The target was a MerR-like helix-turn-helix DNA-binding domain protein, possibly represented here by a single domain. Its site combined hydrophobic helical surfaces with the adjoining loops, and the binder was a 121-residue nanobody. All structures and binding outcomes were computed predictions, with no affinity measurements behind them.

Target sequence: MEKLMTIQEVADYLRLSIPTLNKWRSAGGGPIFIKLGGSVRYRESDVVDFVNGVSSYVRETNDDAVKA

Starting nanobody: QVQLVETGGGSVQAGDSLTLSCAASERLDSNWIMGWYRQVPGKEREPVAALLLTSGFTNYADSVEGRFTISRDNAKNTMYLRMSSLKPEDTAVYYCAALRIMPGRRRERYWGQGTQVTVSS

This is the structural model for those sequences.
Amino acid sequence: MEKLMTIQEVADYLRLSIPTLNKWRSAGGGPIFIKLGGSVRYRESDVVDFVNGVSSYVRETNDDAVKA
Amino acid sequence: QVQLVETGGGSVQAGDSLTLSCAASERLDSNWIMGWYRQVPGKEREPVAALLLTSGFTNYADSVEGRFTISRDNAKNTMYLRMSSLKPEDTAVYYCAALRIMPGRRRERYWGQGTQVTVSS
Repeated sequence: MEKLMTIQEVADYLRLSIPTLNKWRSAGGGPIFIKLGGSVRYRESDVVDFVNGVSSYVRETNDDAVKA
Repeated sequence: QVQLVETGGGSVQAGDSLTLSCAASERLDSNWIMGWYRQVPGKEREPVAALLLTSGFTNYADSVEGRFTISRDNAKNTMYLRMSSLKPEDTAVYYCAALRIMPGRRRERYWGQGTQVTVSS
């Protein structure tokens, strides 16, 4: 089963503050998250994908770098 | 618009060390992730090492952990990959990449042109 992380666990892991993660989430960036009963949770794989996500995290259609 | 230029690739023997450099055309602030990827012909480009500029957090592929170190110059604009205990399976084209974290406008991703690393046994 995939491990779910709390926002505090993600902050500790990435060496960030919770306000930074909240700011990213509000702005549409940062790791992909899940809402469970009003609580924010993160799949560990999505956090790892975020850090390594130069290729996988840019699946959006903004253009650009993907197509030419 | 960011341009990235890799240097430092070359041919070495197994067990040798080699340091790759990635120069960015402009200063990248804490809103970026920088990283190294590598690609062997016929396979997909795979992540090797990543550096979250926000906190200095680093992550490595299992195959290189303990042997490779990603770092950034204090003068900024240049990232490094120090590769030690090189193996023939590390042979690949190595790419530097930069990704902007907050996409409030558009998500921006930039790649360098790649530098060849060849490790002979």

Numbering ran sequentially along each chain rather than by an antibody scheme. At the start, CDR1 lay against target Phe50 and Val51, CDR2 covered Tyr13 to Leu16, Trp24 and Val51, and CDR3 reached Trp24, Ala27, Phe50, Tyr57 and Val58. The framework met target Asn52. Each variant was made from, and compared with, the best design so far, termed the working design. All mutations were in the binder.

The first variant combined Ala50Val in CDR2 with Arg106Asp in CDR3. Ala50 had rested on target Val51, while Arg106 had only grazed target Asn62. The pair was superior by the score and entered the working design. Val50 still met target Val51, and Asp106 had no lasting contact. Fuller hydrophobic packing by valine was plausible, but the two contributions could not be separated.

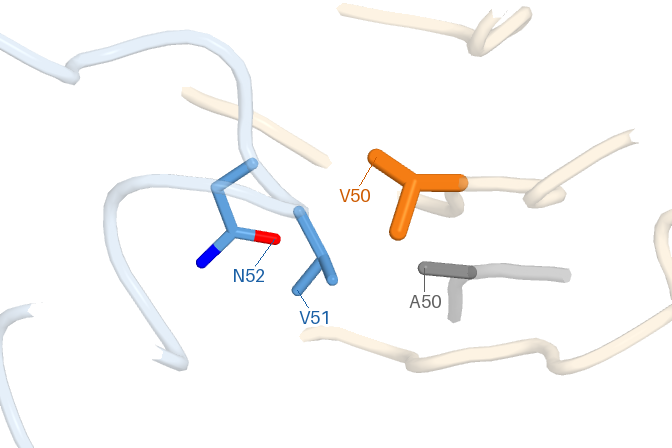
Ala50Val beside target Val51 and Asn52, with the old side chain in gray, the new one in orange and target residues in blue. Dashes in these pictures mark polar contacts in a single prediction; the text goes by what most predictions agree on, which may be fewer bonds.

Phe57Tyr added a hydroxyl to a CDR2 ring that lay against target Tyr13, Leu14 and Val51. Predicted binding was much weaker, and phenylalanine was kept. The tyrosine preserved those contacts and hydrogen-bonded to target Tyr13, so the contacts did not explain the loss. The new bond may not have repaid the cost of removing water from the hydroxyl.

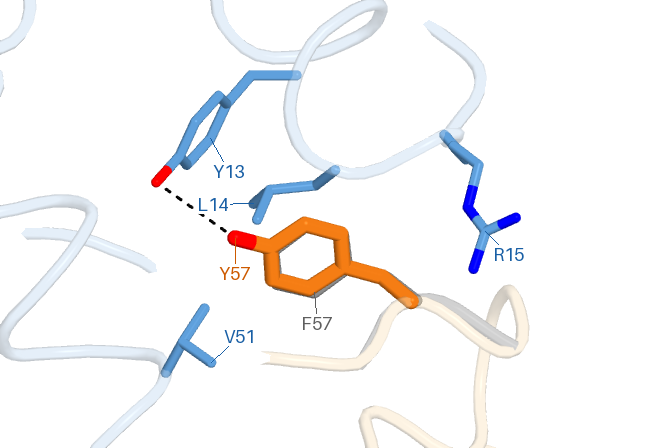
Phe57Tyr with target Tyr13, Leu14, Arg15 and Val51.

Thr54Val was paired with Arg107Glu. In CDR2, Thr54 touched target Leu16 and Trp24, whereas Arg107 in CDR3 had no stable partner in the working design. This variant was inferior by the score and was dropped. Val54 kept both contacts and Glu107 made none, leaving the lost hydroxyl and the charge reversal as possible causes.

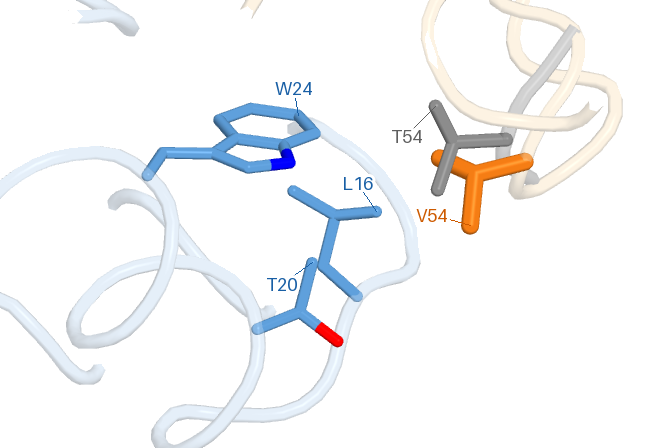
Thr54Val with target Leu16, Thr20 and Trp24.

Arg100Asp and Ile101Val altered neighbouring CDR3 residues. Arg100 hydrogen-bonded through its backbone to target Tyr57, while Ile101 sat against target Trp24 and Phe50 and shared a main-chain hydrogen bond with Gly30. The variant was predicted to bind far more weakly and was rejected. The binder shifted, both hydrogen bonds disappeared, and Val101 retained only target Phe50. Binder Leu52 and Met102 left target Trp24, which Pro103 now touched. This suggested a displaced loop, without showing which mutation moved it.

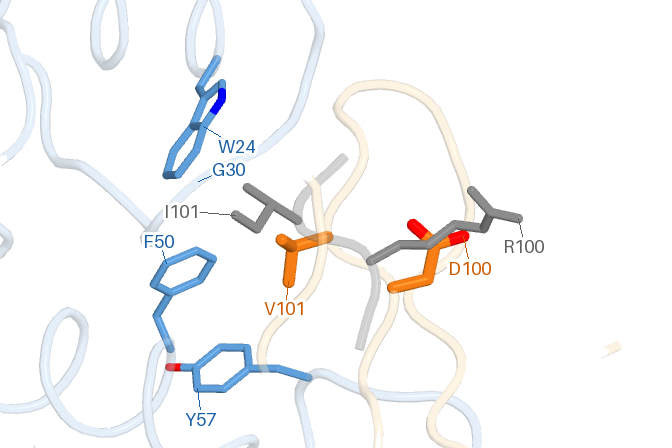
Ile101Val and Arg100Asp with target Trp24, Gly30, Phe50 and Tyr57.

Ser55Gly removed a CDR2 side chain that hydrogen-bonded to the backbone of target Leu14 and touched Arg15 and Leu16. By the score it was greatly inferior, so serine stayed. Glycine merely brushed target Leu16. Loss of the hydroxyl, together with greater flexibility, probably loosened this part of the loop.

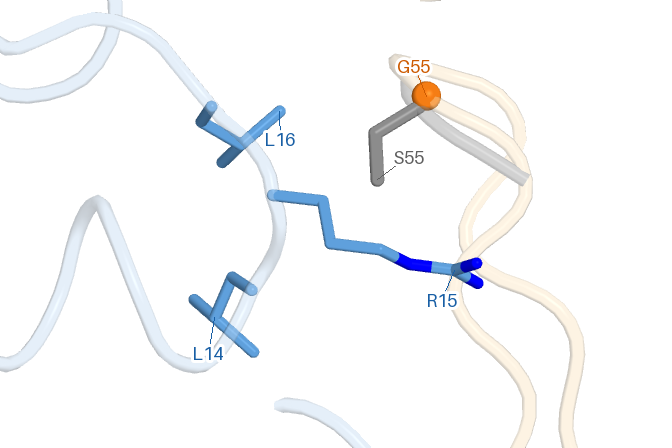
Ser55Gly with target Leu14, Arg15 and Leu16.

In CDR1, Ile33Leu changed the branching of a residue that bridged target Phe50 and Val51. The variant was predicted to bind more weakly and was not retained. Leu33 reached only Val51, although binder Leu52 picked up target Phe50 and binder Leu99 picked up Gly53. The shape of isoleucine appeared to suit this hydrophobic patch better.

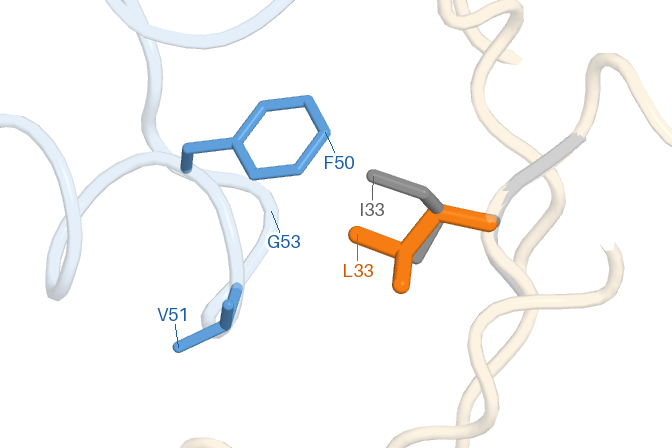
Ile33Leu with target Phe50, Val51 and Gly53.

Ser55Arg put a long, cationic side chain in place of the serine bonded to the target Leu14 backbone. Predicted binding fell sharply, and the mutation was discarded. Arg55 lost that bond and scarcely reached target Arg15. The binder moved, with its Arg107 and Trp111 gaining hydrogen bonds to target Arg59 and Glu60 while its Met102 left Ala27. Bulk and like charge beside target Arg15 were both plausible causes.

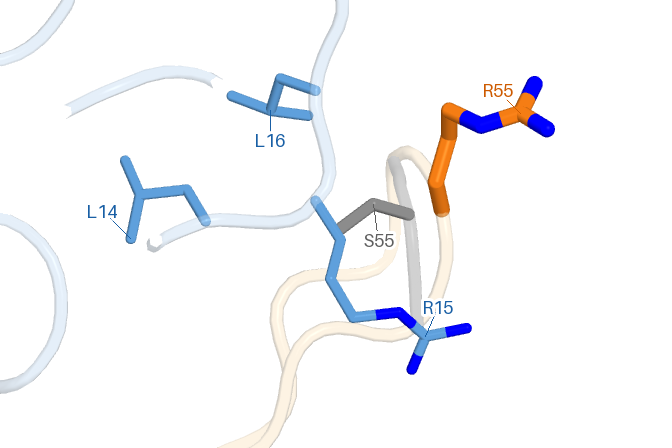
Ser55Arg with target Leu14, Arg15 and Leu16.

Asn59Ser in CDR2 accompanied Ile101Met. Asn59 only skimmed target Tyr13, Val51 and Asn52, whereas Ile101 engaged Trp24, Phe50 and the Gly30 backbone. The combination proved far inferior by the score and was set aside. In a shifted pose, Ser59 grazed only target Tyr13 and Met101 kept only Trp24. Despite new contacts elsewhere, binder Ile33 lost target Phe50, and binder Leu52 lost Leu16 and Trp24. The longer methionine may have fitted poorly, though its effect was not isolated.

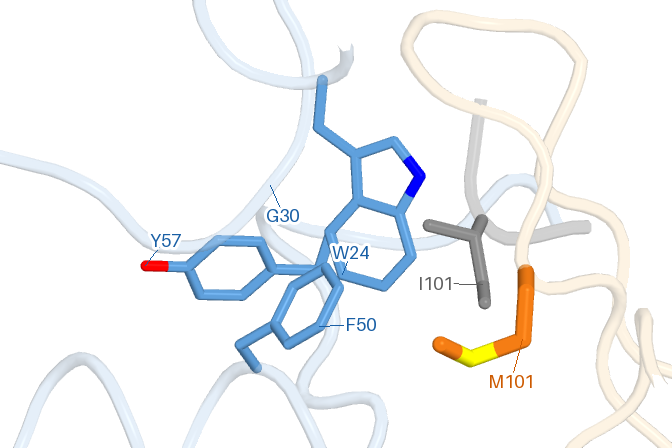
Ile101Met with target Trp24, Gly30, Phe50 and Tyr57.

Thr54Ile and Met102Lys replaced two residues touching target Trp24, of which Thr54 also met Leu16 and Met102 also met Ala27. Weaker binding was predicted, and neither was carried forward. Ile54 kept only target Leu16, Lys102 just brushed Gly29, and binder Leu52 also left Trp24. New CDR3 contacts with target Ala27 and Gly29 apparently did not make up for the reduced packing around the tryptophan, a surface ill suited to a charge.

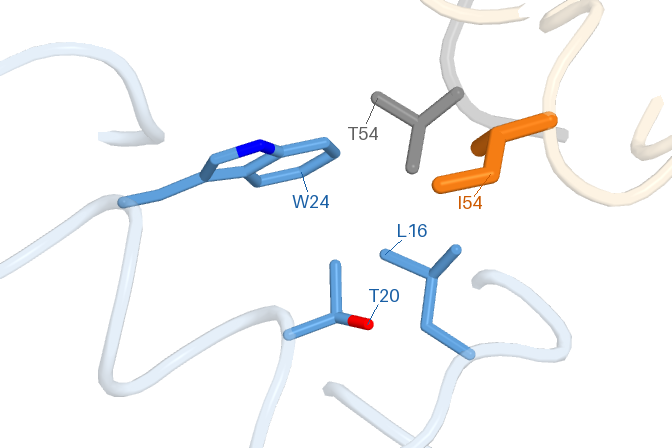
Thr54Ile with target Leu16, Thr20 and Trp24.

Thr54Ile was then combined with the reversion Val50Ala. Thr54 lay on target Leu16 and Trp24, and Val50 on target Val51. The result was inferior by the score, leaving the working design unchanged. Both replacements kept their partners, and binder Leu99 gained target Gly53, so the contacts offered no explanation. Looser packing by alanine would agree with the first variant, but isoleucine could also have been responsible.

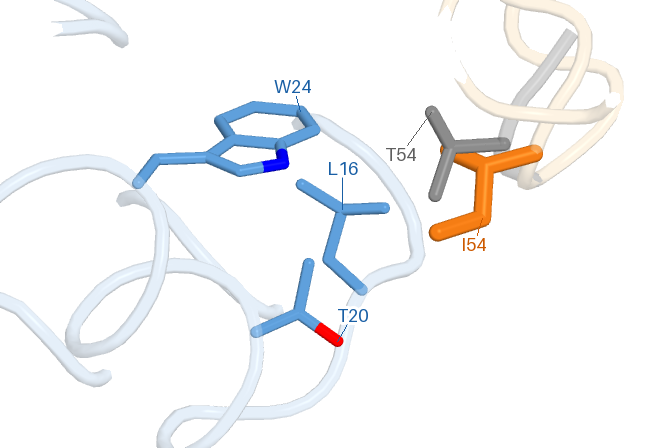
Thr54Ile with target Leu16, Thr20 and Trp24.

Ser55Phe introduced an aromatic ring where serine touched target Arg15 and Leu16 and bonded to the Leu14 backbone. The variant was predicted to bind much more weakly and was abandoned. No reliable binding arrangement emerged, consistent with too little room for a ring that also could not replace the hydrogen bond.

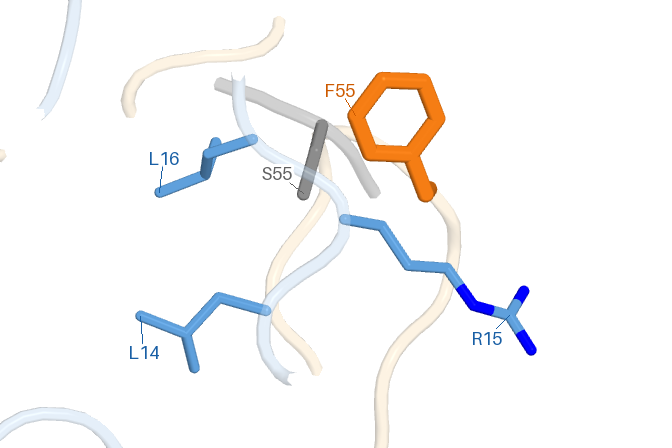
Ser55Phe with target Leu14, Arg15 and Leu16.

Ile101Val, on its own, shortened the residue that contacted target Trp24 and Phe50 and bonded to the Gly30 backbone. This variant was predicted to bind more tightly and became the working design. Valine preserved all of these interactions, suggesting that a smaller β-branched side chain sat more easily against the two rings. The result also implicated Arg100Asp, alone or in combination, in the earlier loss.

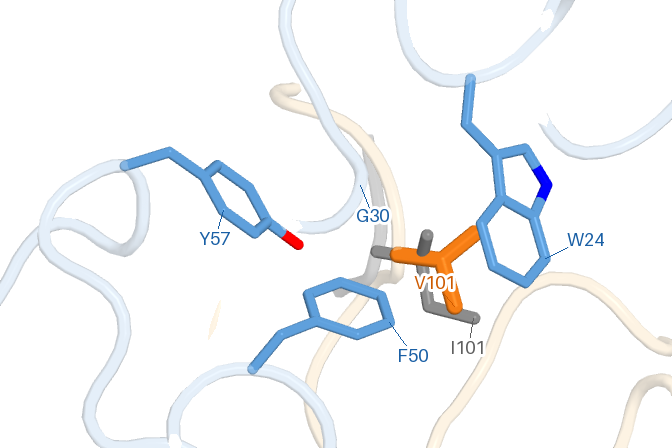
Ile101Val with target Trp24, Gly30, Phe50 and Tyr57.

Leu52Ser and Ser55Asp were introduced together in CDR2. Leu52 covered target Leu16 and Trp24, while Ser55 bonded to the Leu14 backbone and touched Arg15. The score marked the pair as greatly inferior, and both were rejected. The binder could not be placed reliably. Lost hydrophobic packing, a charged carboxylate near the target backbone, or both may have been responsible.

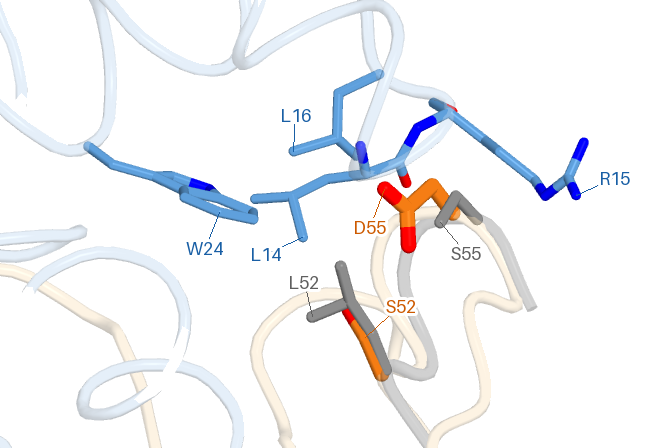
Ser55Asp and Leu52Ser, laid onto the working design's pose, with target Leu14, Arg15, Leu16 and Trp24.

Pro103His replaced a CDR3 proline that rested on target Gly28 and Tyr57. Binding was predicted to weaken, so proline remained. His103 made only glancing contact with target Ala27 and Gly28, the binder shifted, and its Arg100 lost the backbone bond to target Tyr57. The rigid proline ring probably helped to shape the loop.

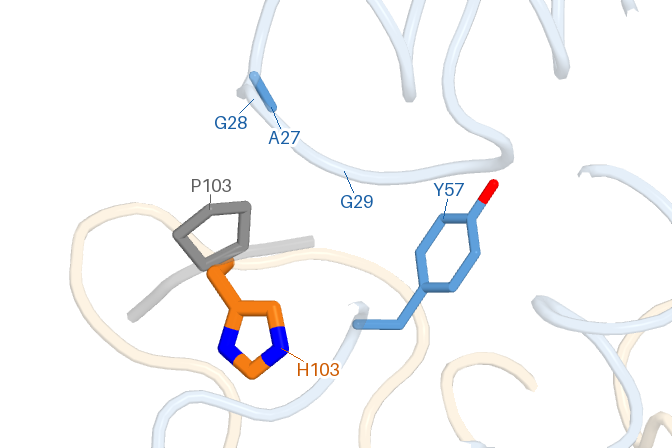
Pro103His with target Ala27, Gly28, Gly29 and Tyr57.

Val101Phe enlarged the residue lying against target Trp24 and Phe50 and bonded to the Gly30 backbone. It was far inferior by the score and was not adopted. Phe101 still touched both rings but lost the bond as the binder moved. Binder Arg100, Met102 and Pro103 parted from target Tyr57, Ala27 and Gly28, respectively. The extra bulk likely pushed CDR3 away, in keeping with the preference for valine over isoleucine.

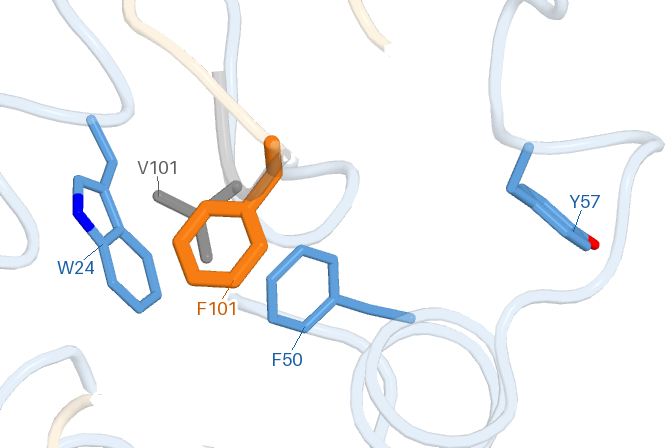
Val101Phe with target Trp24, Phe50 and Tyr57.

Ser55Thr added a methyl group to the serine that bonded to the target Leu14 backbone and touched Arg15. Much weaker binding was predicted, and serine was again retained. Thr55 kept both interactions and added target Leu16. In CDR3, however, Arg100 and Pro103 lost target Tyr57, while Arg107 gained a main-chain bond with target Arg59. The local contacts did not account for the decline, but a hydroxyl was evidently insufficient, and branching may have disturbed the fit.

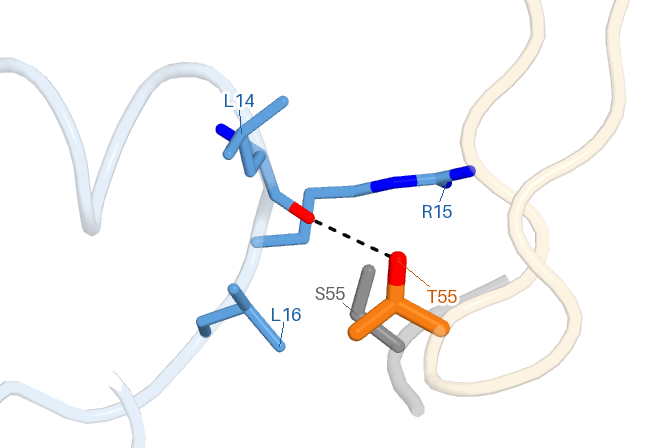
Ser55Thr with target Leu14, Arg15 and Leu16.

Ser55Thr was also combined with Arg109Trp in CDR3. Ser55 engaged target Leu14 and Arg15, while Arg109 hydrogen-bonded to the target Gly53 backbone and lay against Gly53 and Val58. This variant was greatly inferior by the score and was discarded. It yielded no dependable model of the complex. Since Ser55Thr alone had caused a large predicted loss, the effect of tryptophan remained uncertain.

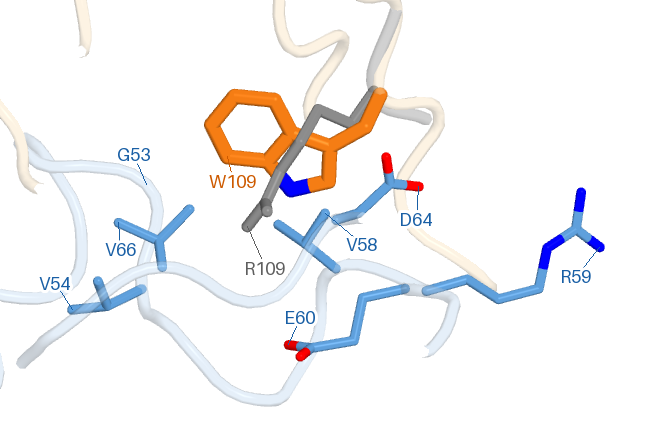
Arg109Trp, laid onto the working design's pose, with target Gly53, Val54, Val58, Arg59 and Glu60.

The best design overall carried Ala50Val, Ile101Val and Arg106Asp. It was predicted to bind more tightly than the starting nanobody, and its interface was modelled with confidence.

Final nanobody: QVQLVETGGGSVQAGDSLTLSCAASERLDSNWIMGWYRQVPGKEREPVAVLLLTSGFTNYADSVEGRFTISRDNAKNTMYLRMSSLKPEDTAVYYCAALRVMPGRDRERYWGQGTQVTVSS

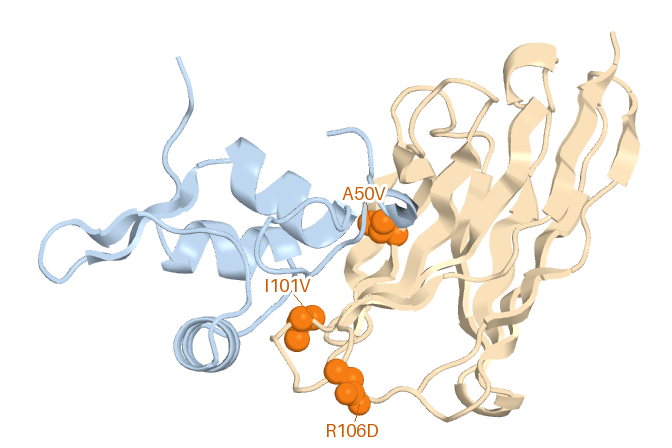
The whole final complex, with the target in pale blue, the binder in pale orange and side chains that differ from the start as orange spheres.

Overall, the predictions favored closely fitted hydrophobic side chains over target Leu16, Trp24, Phe50 and Val51. The binder supplied these through Ile33, Val50, Leu52, Phe57, Val101 and Met102, assisted by Thr54, although the preferences at positions 50, 52, 54 and 102 rested only on paired mutations. Position 101 favored a small β-branched residue that preserved the main-chain bond to target Gly30. Position 55 favored serine, small and unbranched, with a hydroxyl for the target Leu14 backbone. Pro103 and the Arg100 backbone held CDR3 against target Tyr57, while binder Tyr37 and Arg109 bonded to the backbone at target Asn52 and Gly53. The predictions argued against replacing binder Ser55 or Pro103, enlarging position 101, changing the branching at position 33, or adding a hydroxyl to binder Phe57.